# Side-chain swaps in a minibinder against a DUF2577 domain

The surface covered by the binder lay mostly near the N-terminus of the target, a DUF2577 domain-containing protein from Bacillales. There, strand and loop residues presented a mixture of acidic, polar and hydrophobic side chains to helices 1 and 3 of the 66-residue minibinder.

Target sequence: MNIFRETLTANLEEIVKINSYNTTILNVGPADIFVNFDETATVESLLIPPNMGRTFNFSDRLIKNVHVISDKETLVQIDGMR

Starting binder: QLPLDMSPEEALRFIREMWRYAQEQGLSPEEKREVLAVLRAQARRSPPEERRAWERMEEKFLRRFL

Co-folded model of the target and the binder:
């Protein structure tokens, strides 16, 4: 299992390769993050507030990349289960 | 446009584009040098409260793409 654990730079999109049907995205905080799958992340994308983790399971779609952005520095952790 | 002549706003746009490109395709040695030059120029001309943000971007770039 490869884990991406980085503090995001404000308004600098991270593109995290997972190549998986399952991904867990943890926003350690302190700012909101916005995530998308195989598409650019913007502030209109799915919001994950600080101190929240979400697991996404896609039954028939392999996700190559998780895109994540924030308007402030915030620590995130992203993994993909193969 | 030369790295030393960029406004902070122009520099941020350039860095965002290069950061995306680096993650998707990689950067040539020349492109890496250009990104570093822009980051360093902005840090030198920025007031102290803004300088740290540019320095953190440079530190991350070196760690991720060098």
């Amino acid at each position: 299992m490869n884990i991406f654990r980085e503090t995001l730079t404000a308004n600098l999109e991270e593109i995290v390769k997972i190549n998986s049907y399952n991904t867990t995205i943890l926003n350690v905080g302190p700012a909101d993050i916005f995530v998308n799958f195989d598409e650019t992340a913007t502030v209109e994308s799915l919001l994950i507030p600080p101190n929240m983790g979400r697991t996404f399971n896609f039954s028939d779609r392999l996700i190559k990349n998780v895109h994540v952005i924030s308007d402030k520095e915030t620590l995130v952790q992203i993994d993909g289960m193969r | 446009q030369l790295p030393l002549d960029m406004s902070p706003e122009e520099a941020l746009r350039f860095i965002r584009e290069m950061w995306r490109y680096a993650q998707e395709q990689g950067l040539s040695p020349e492109e890496k040098r250009e990104v570093l030059a822009v980051l360093r120029a902005q840090a030198r001309r920025s007031p102290p409260e803004e300088r740290r943000a540019w320095e953190r971007m440079e530190e991350k770039f070196l760690r991720r793409f060098l």

All structures and outcomes here were computed, with a predicted interface score standing in for experiment. Each trial made one or more swaps in the current lead, initially the starting binder, and was compared with it.

## Trial 1: p.Trp19Gln

Trp19, on binder helix 1, rested against target Leu12. Glutamine here was predicted to impair binding severely. No reliable complex emerged, perhaps because a flexible amide could not cover the leucine as a broad ring did.

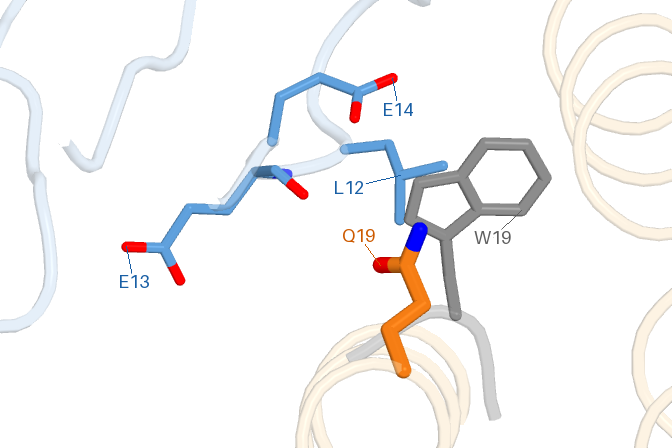
The p.Trp19Gln swap (old side chain gray, new orange) beside target Leu12, Glu13 and Glu14 (blue). In every panel, a dashed line is a polar contact in that particular model; some don't hold up in repeat predictions, and the text doesn't count them.

## Trial 2: p.Met57Ile

On helix 3, Met57 lay against target Thr9. Isoleucine was superior by the score and entered the current lead. It kept that contact, while binder Lys60 gained a salt bridge to target Glu14. The shorter, stiffer side chain may have let the helix settle differently.

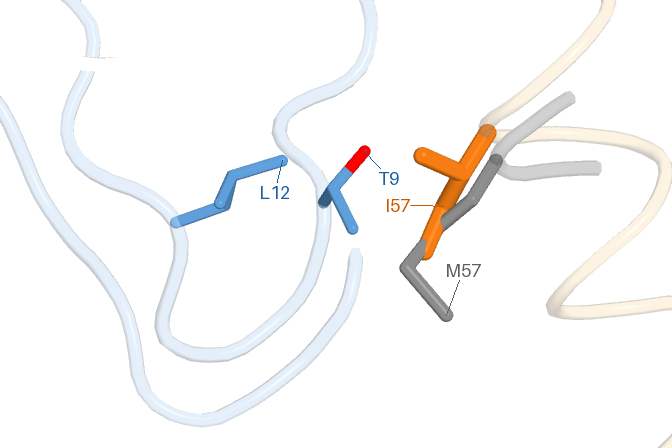
The p.Met57Ile swap near target Thr9 and Leu12.

## Trial 3: p.Glu24Leu

Glu24 of helix 1 touched target Ile15. The swap to leucine was predicted to improve binding and was kept. Leu24 met the same isoleucine, probably a better partner for a hydrocarbon than for a carboxylate. Binder Arg16 meanwhile lost contact with target Leu12.

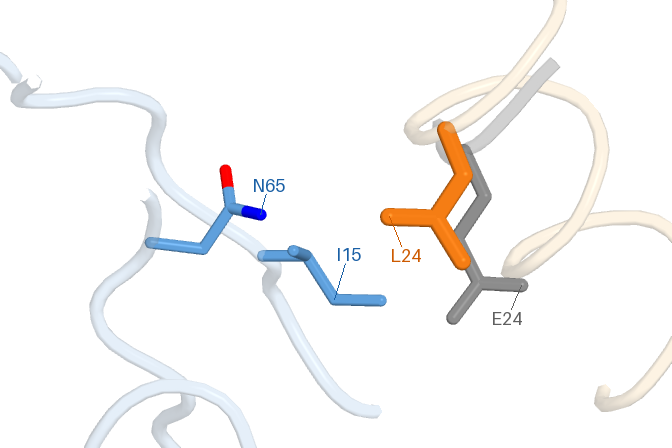
The p.Glu24Leu swap near target Ile15 and Asn65.

## Trial 4: p.Trp19Tyr + p.Arg64Lys

Trp19 covered target Leu12, and Arg64 on helix 3 formed a salt bridge with target Glu14. By the score, the double swap was superior, and it became the current lead.

Tyr19 contacted both Leu12 and Glu14, hydrogen-bonding to the latter, while Lys64 paired with target Glu6 as well as Glu14. Binder Arg16 gained packing against target Asn11, and binder Ile57 loosened from Thr9. Either new polar contact could have helped.

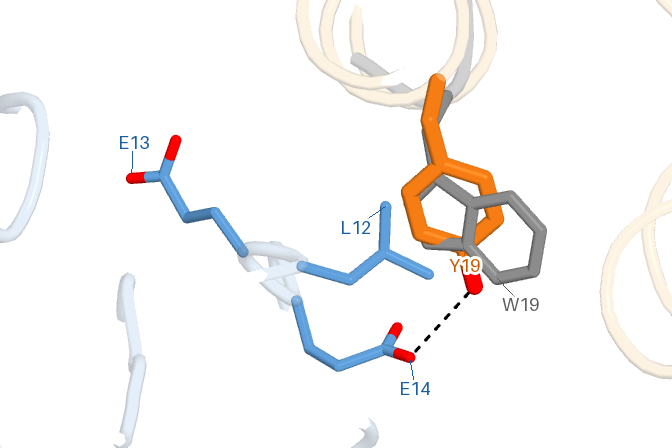
The p.Trp19Tyr swap near target Leu12, Glu13 and Glu14.

## Trial 5: p.Leu2Gly + p.Ala53Asn

Neither Leu2, in a binder loop, nor Ala53, on helix 3, touched the target consistently. The pair proved inferior by the score and was dropped. The new residues made no steady contacts either, leaving the decline unexplained at the interface.

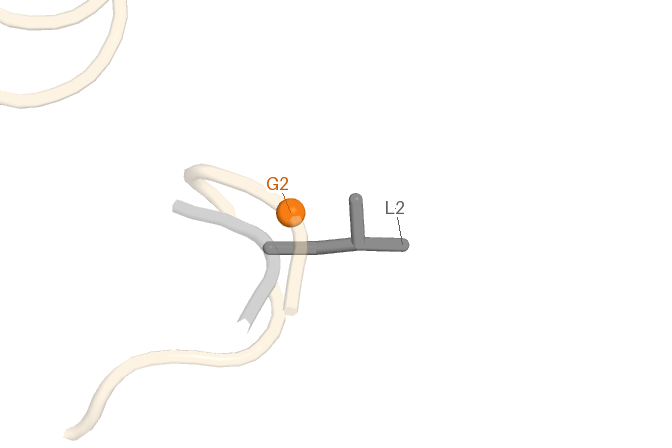
The p.Leu2Gly swap, with no target residue close enough to draw.

## Trial 6: p.Arg20Thr + p.Gln23Phe

On helix 1, Arg20 formed a salt bridge with target Glu13, touched Ile15 and hydrogen-bonded to Thr40. Binder Gln23 hydrogen-bonded to the backbone of Glu13 and Ile15 and lay against Glu14 and Ile15.

Replacing both was predicted to impair binding greatly, and the binder could not be placed with confidence. Threonine lacks arginine's charge and reach, and phenylalanine lacks glutamine's hydrogen-bonding groups, so either might have been responsible.

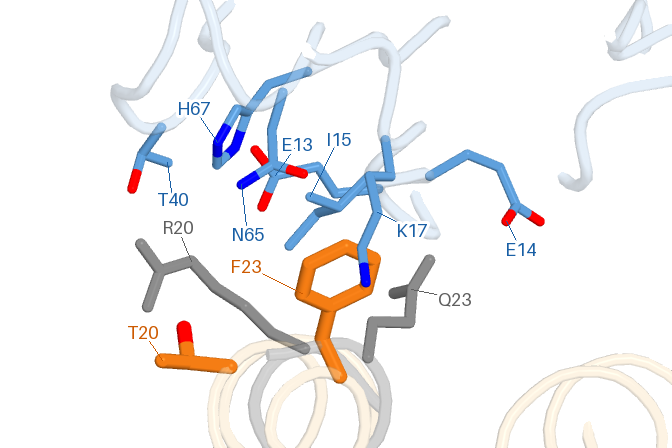
The p.Arg20Thr + p.Gln23Phe variant laid onto the earlier pose, near target Glu13, Glu14, Ile15 and Thr40.

## Trial 7: p.Tyr19Ala + p.Arg56His

Tyr19 engaged target Leu12 and Glu14, while Arg56 on helix 3 paired with target Glu73. This variant was far inferior by the score, with no dependable pose. Alanine removed the ring and its hydroxyl, and histidine is mostly neutral, but the two effects could not be separated.

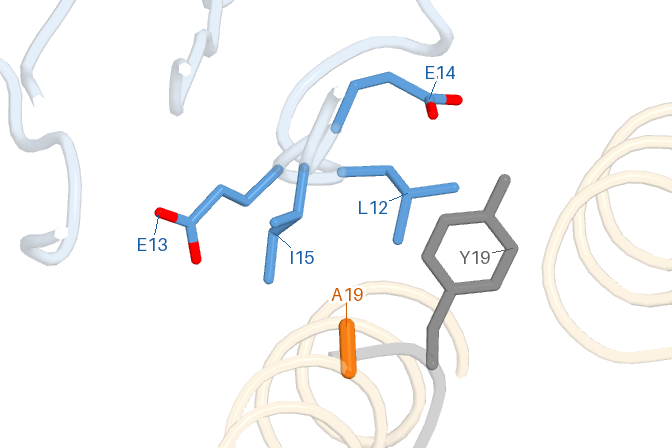
The p.Tyr19Ala swap beside target residues Leu12 through Ile15.

## Trial 8: p.Arg16Tyr + p.Tyr19Arg + p.Ile57Asn

Arg16 on helix 1 touched target Asn11 and hydrogen-bonded to its backbone. Tyr19 spanned target Leu12 and Glu14, and Ile57 only grazed Thr9 and Leu12. Together the swaps were predicted to impair binding sharply, and the pose became uncertain. Putting more polar residues around Leu12 was one possible cause among several.

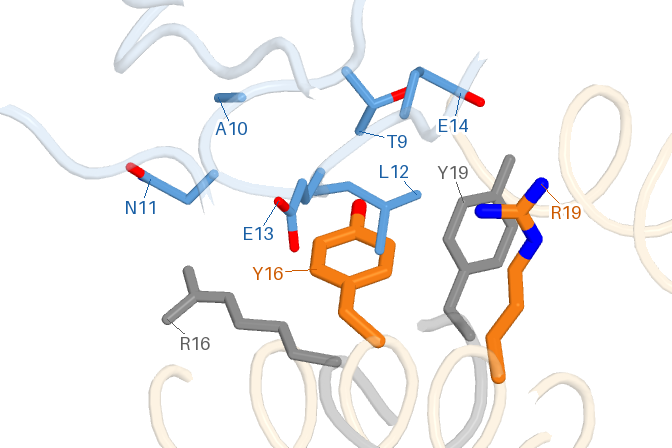
The p.Arg16Tyr and p.Tyr19Arg swaps, with the variant laid onto the earlier pose, near target Asn11, Leu12 and Glu14.

## Trial 9: p.Lys60Gln

From helix 3, Lys60 made hydrogen bonds to target Thr9 and the Thr7 backbone, plus a salt bridge to Glu14. Glutamine alone left the design far inferior by the score. No trustworthy complex was obtained, suggesting that a shorter, neutral side chain could not tie these sites together.

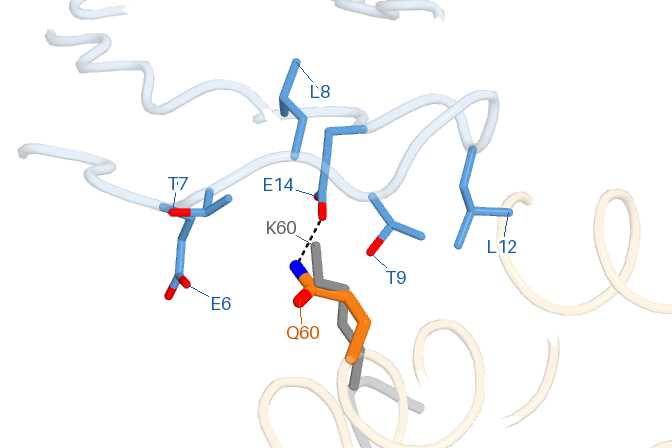
The p.Lys60Gln swap near target Thr7, Thr9 and Glu14.

## Trial 10: p.Leu24Phe

Leu24 sat against target Ile15. With phenylalanine, predicted binding was heavily impaired. The ring touched Ile15 and also target Asn65, and binder Arg56 gained packing against Glu73. However, binder Lys60 lost its hydrogen bond to Thr9, and binder Arg63 its salt bridge to Glu6. The extra bulk may have shifted the binder.

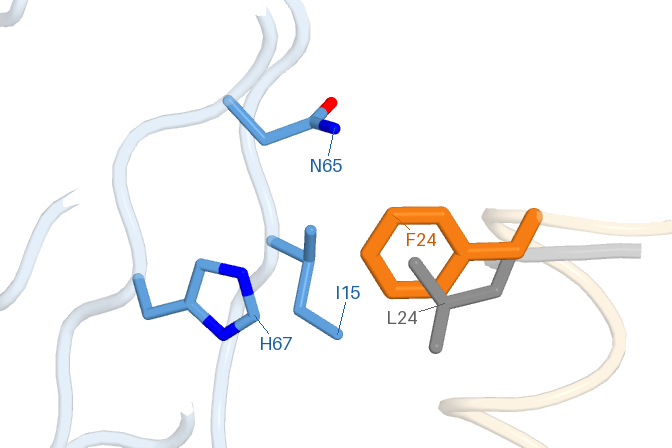
The p.Leu24Phe swap near target Ile15, Asn65 and His67.

## Trial 11: p.Gln25Glu

Gln25 on helix 1 had no regular partner on the target. Glutamate left the score essentially unchanged and was not adopted. It too stayed clear of the target, which probably made its charge unimportant.

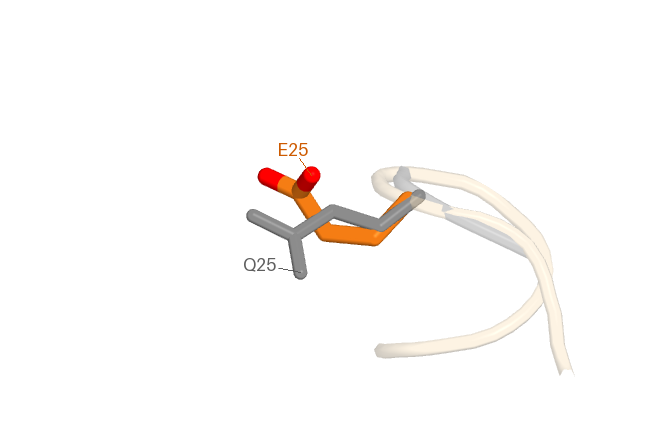
The p.Gln25Glu swap, with no target residue within drawing range.

## Trial 12: p.Ala53Asn

Ala53 made no lasting target contact. On its own, asparagine was about level by the score, so the current lead stood. Asn53 brushed target Thr9, and binder Arg16 lost its packing against Asn11. The decline in trial 5 therefore probably came from p.Leu2Gly or from the combination.

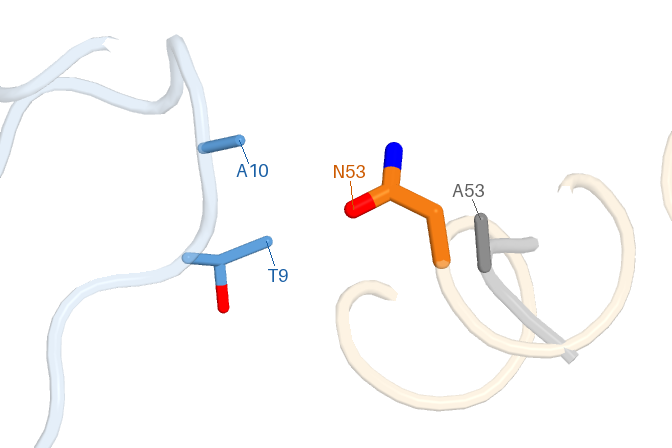
The p.Ala53Asn swap near target Thr9 and Ala10.

## Trial 13: p.Tyr19Arg + p.Lys64Tyr

Tyr19 contacted target Leu12 and Glu14, and Lys64 bridged target Glu6 and Glu14. The score rated this pair far inferior, and no convincing pose was found. Both swaps altered partners of Glu14, and moving the positive charge to position 19 apparently did not compensate.

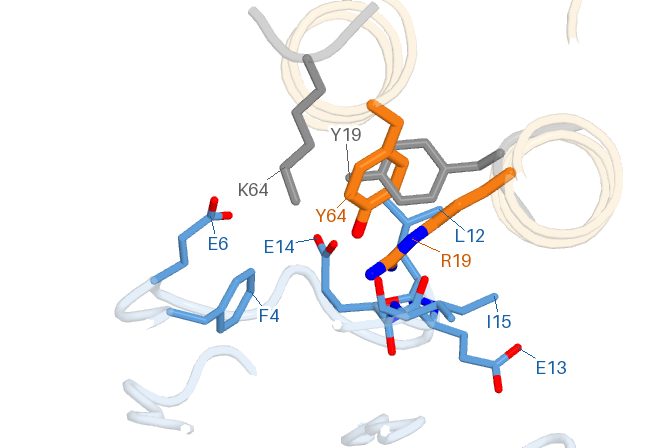
The p.Tyr19Arg + p.Lys64Tyr variant laid onto the earlier pose, near target Glu6, Leu12 and Glu14.

## Trial 14: p.Arg16His + p.Tyr19His + p.Lys64Gln

Arg16 held the target's Asn11 backbone, Tyr19 met Leu12 and Glu14, and Lys64 paired with Glu6 and Glu14. The prediction was a large impairment of binding, without a settled placement. Losing two positive charges and shortening the ring beside an acidic patch could each have contributed.

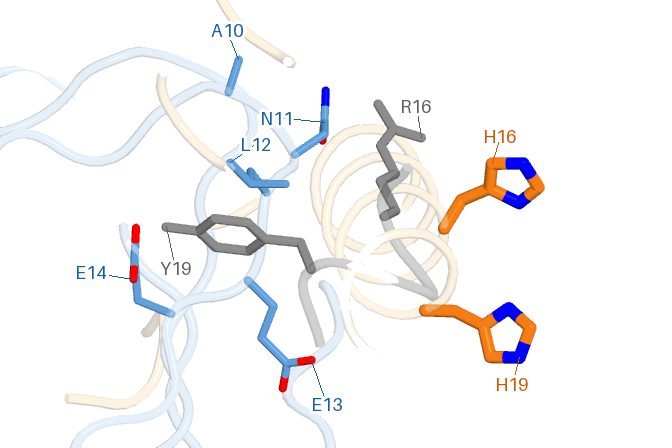
The p.Arg16His and p.Tyr19His swaps, with the variant laid onto the earlier pose, near target Asn11, Leu12 and Glu14.

## Trial 15: p.Tyr19Trp + p.Ile57Met

Tyr19 touched target Leu12 and hydrogen-bonded to Glu14, while Ile57 skimmed Thr9 and Leu12. Restoring both starting residues gave a design far inferior by the score. Trp19 and Met57 each packed against Leu12, but the hydrogen bond from position 19 vanished, as did binder Lys64's salt bridge to Glu6. Hydrophobic cover alone seemed insufficient.

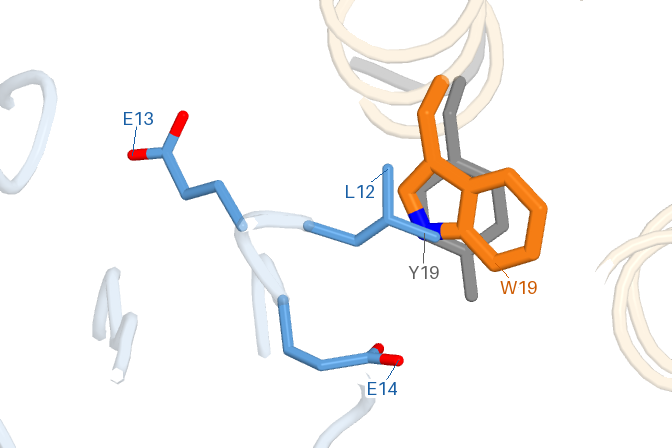
The p.Tyr19Trp swap near target Leu12, Glu13 and Glu14.

## Trial 16: p.Leu2Ser + p.Arg16Gln + p.Arg56Ala

Leu2 had no steady target contact, Arg16 touched target Asn11 and bonded to its backbone, and Arg56 paired with target Glu73. The combination was predicted to improve binding and became the current lead.

Ser2 stayed off the interface, Gln16 kept the backbone hydrogen bond, and Ala56 made only glancing contact with Thr9 and Glu73. Binder Tyr19 gained packing against Glu13, and binder Lys60 against Leu12, although the Lys60–Thr9 and Arg63–Glu6 links were lost. Shedding two long side chains may have allowed closer seating, but no swap could be credited individually.

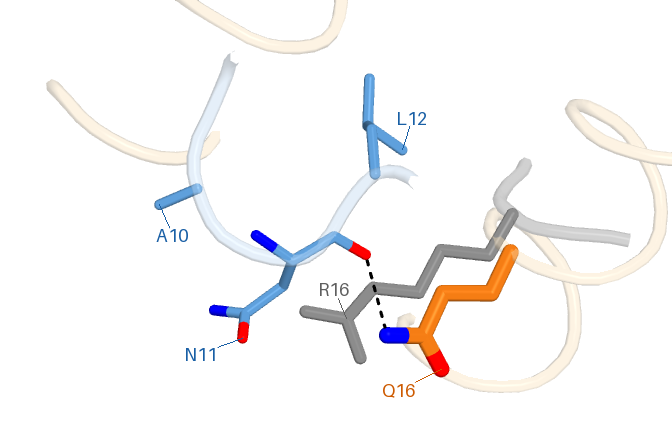
The p.Arg16Gln swap near target Ala10, Asn11 and Leu12.

## The final design

The design from trial 16 was the best overall, far superior to the start by the score and with a confidently predicted interface. It carried p.Leu2Ser + p.Arg16Gln + p.Trp19Tyr + p.Glu24Leu + p.Arg56Ala + p.Met57Ile + p.Arg64Lys.

Final binder: QSPLDMSPEEALRFIQEMYRYAQLQGLSPEEKREVLAVLRAQARRSPPEERRAWEAIEEKFLRKFL

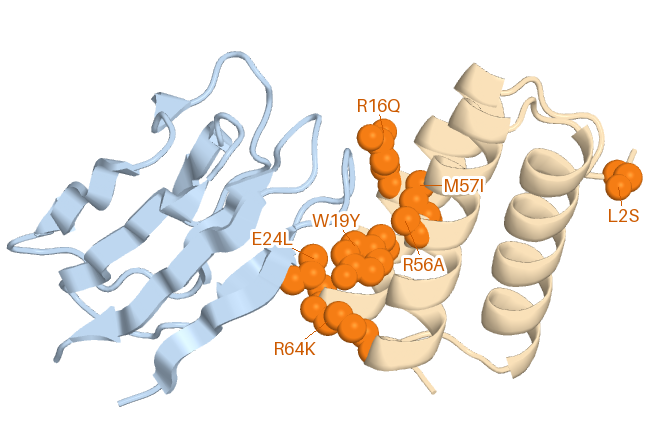
The final complex, with the target pale blue, the binder pale orange and side chains differing from the start as orange spheres.

## What the predictions favored

The interface centered on target Asn11 through Ile15. On binder helix 1, the predictions favored tyrosine at 19, covering Leu12 while hydrogen-bonding to Glu14, and leucine at 24 against Ile15. Arg20 supplied a positive charge for Glu13, while Gln16 and Gln23 bonded to the target backbone. On helix 3, they favored isoleucine at 57 beside Leu12, lysine at 60 reaching the Thr7 backbone, and lysine at 64 pairing with Glu14. The salt bridge to Glu73 was dispensable in the final combination.

The clearest swaps to avoid were glutamine at 19 or 60 and phenylalanine at 24, each strongly disfavored alone. Other departures from Tyr19, and the replacement of Arg20, Gln23 or Lys64, also fared poorly, though they were tested only in combination.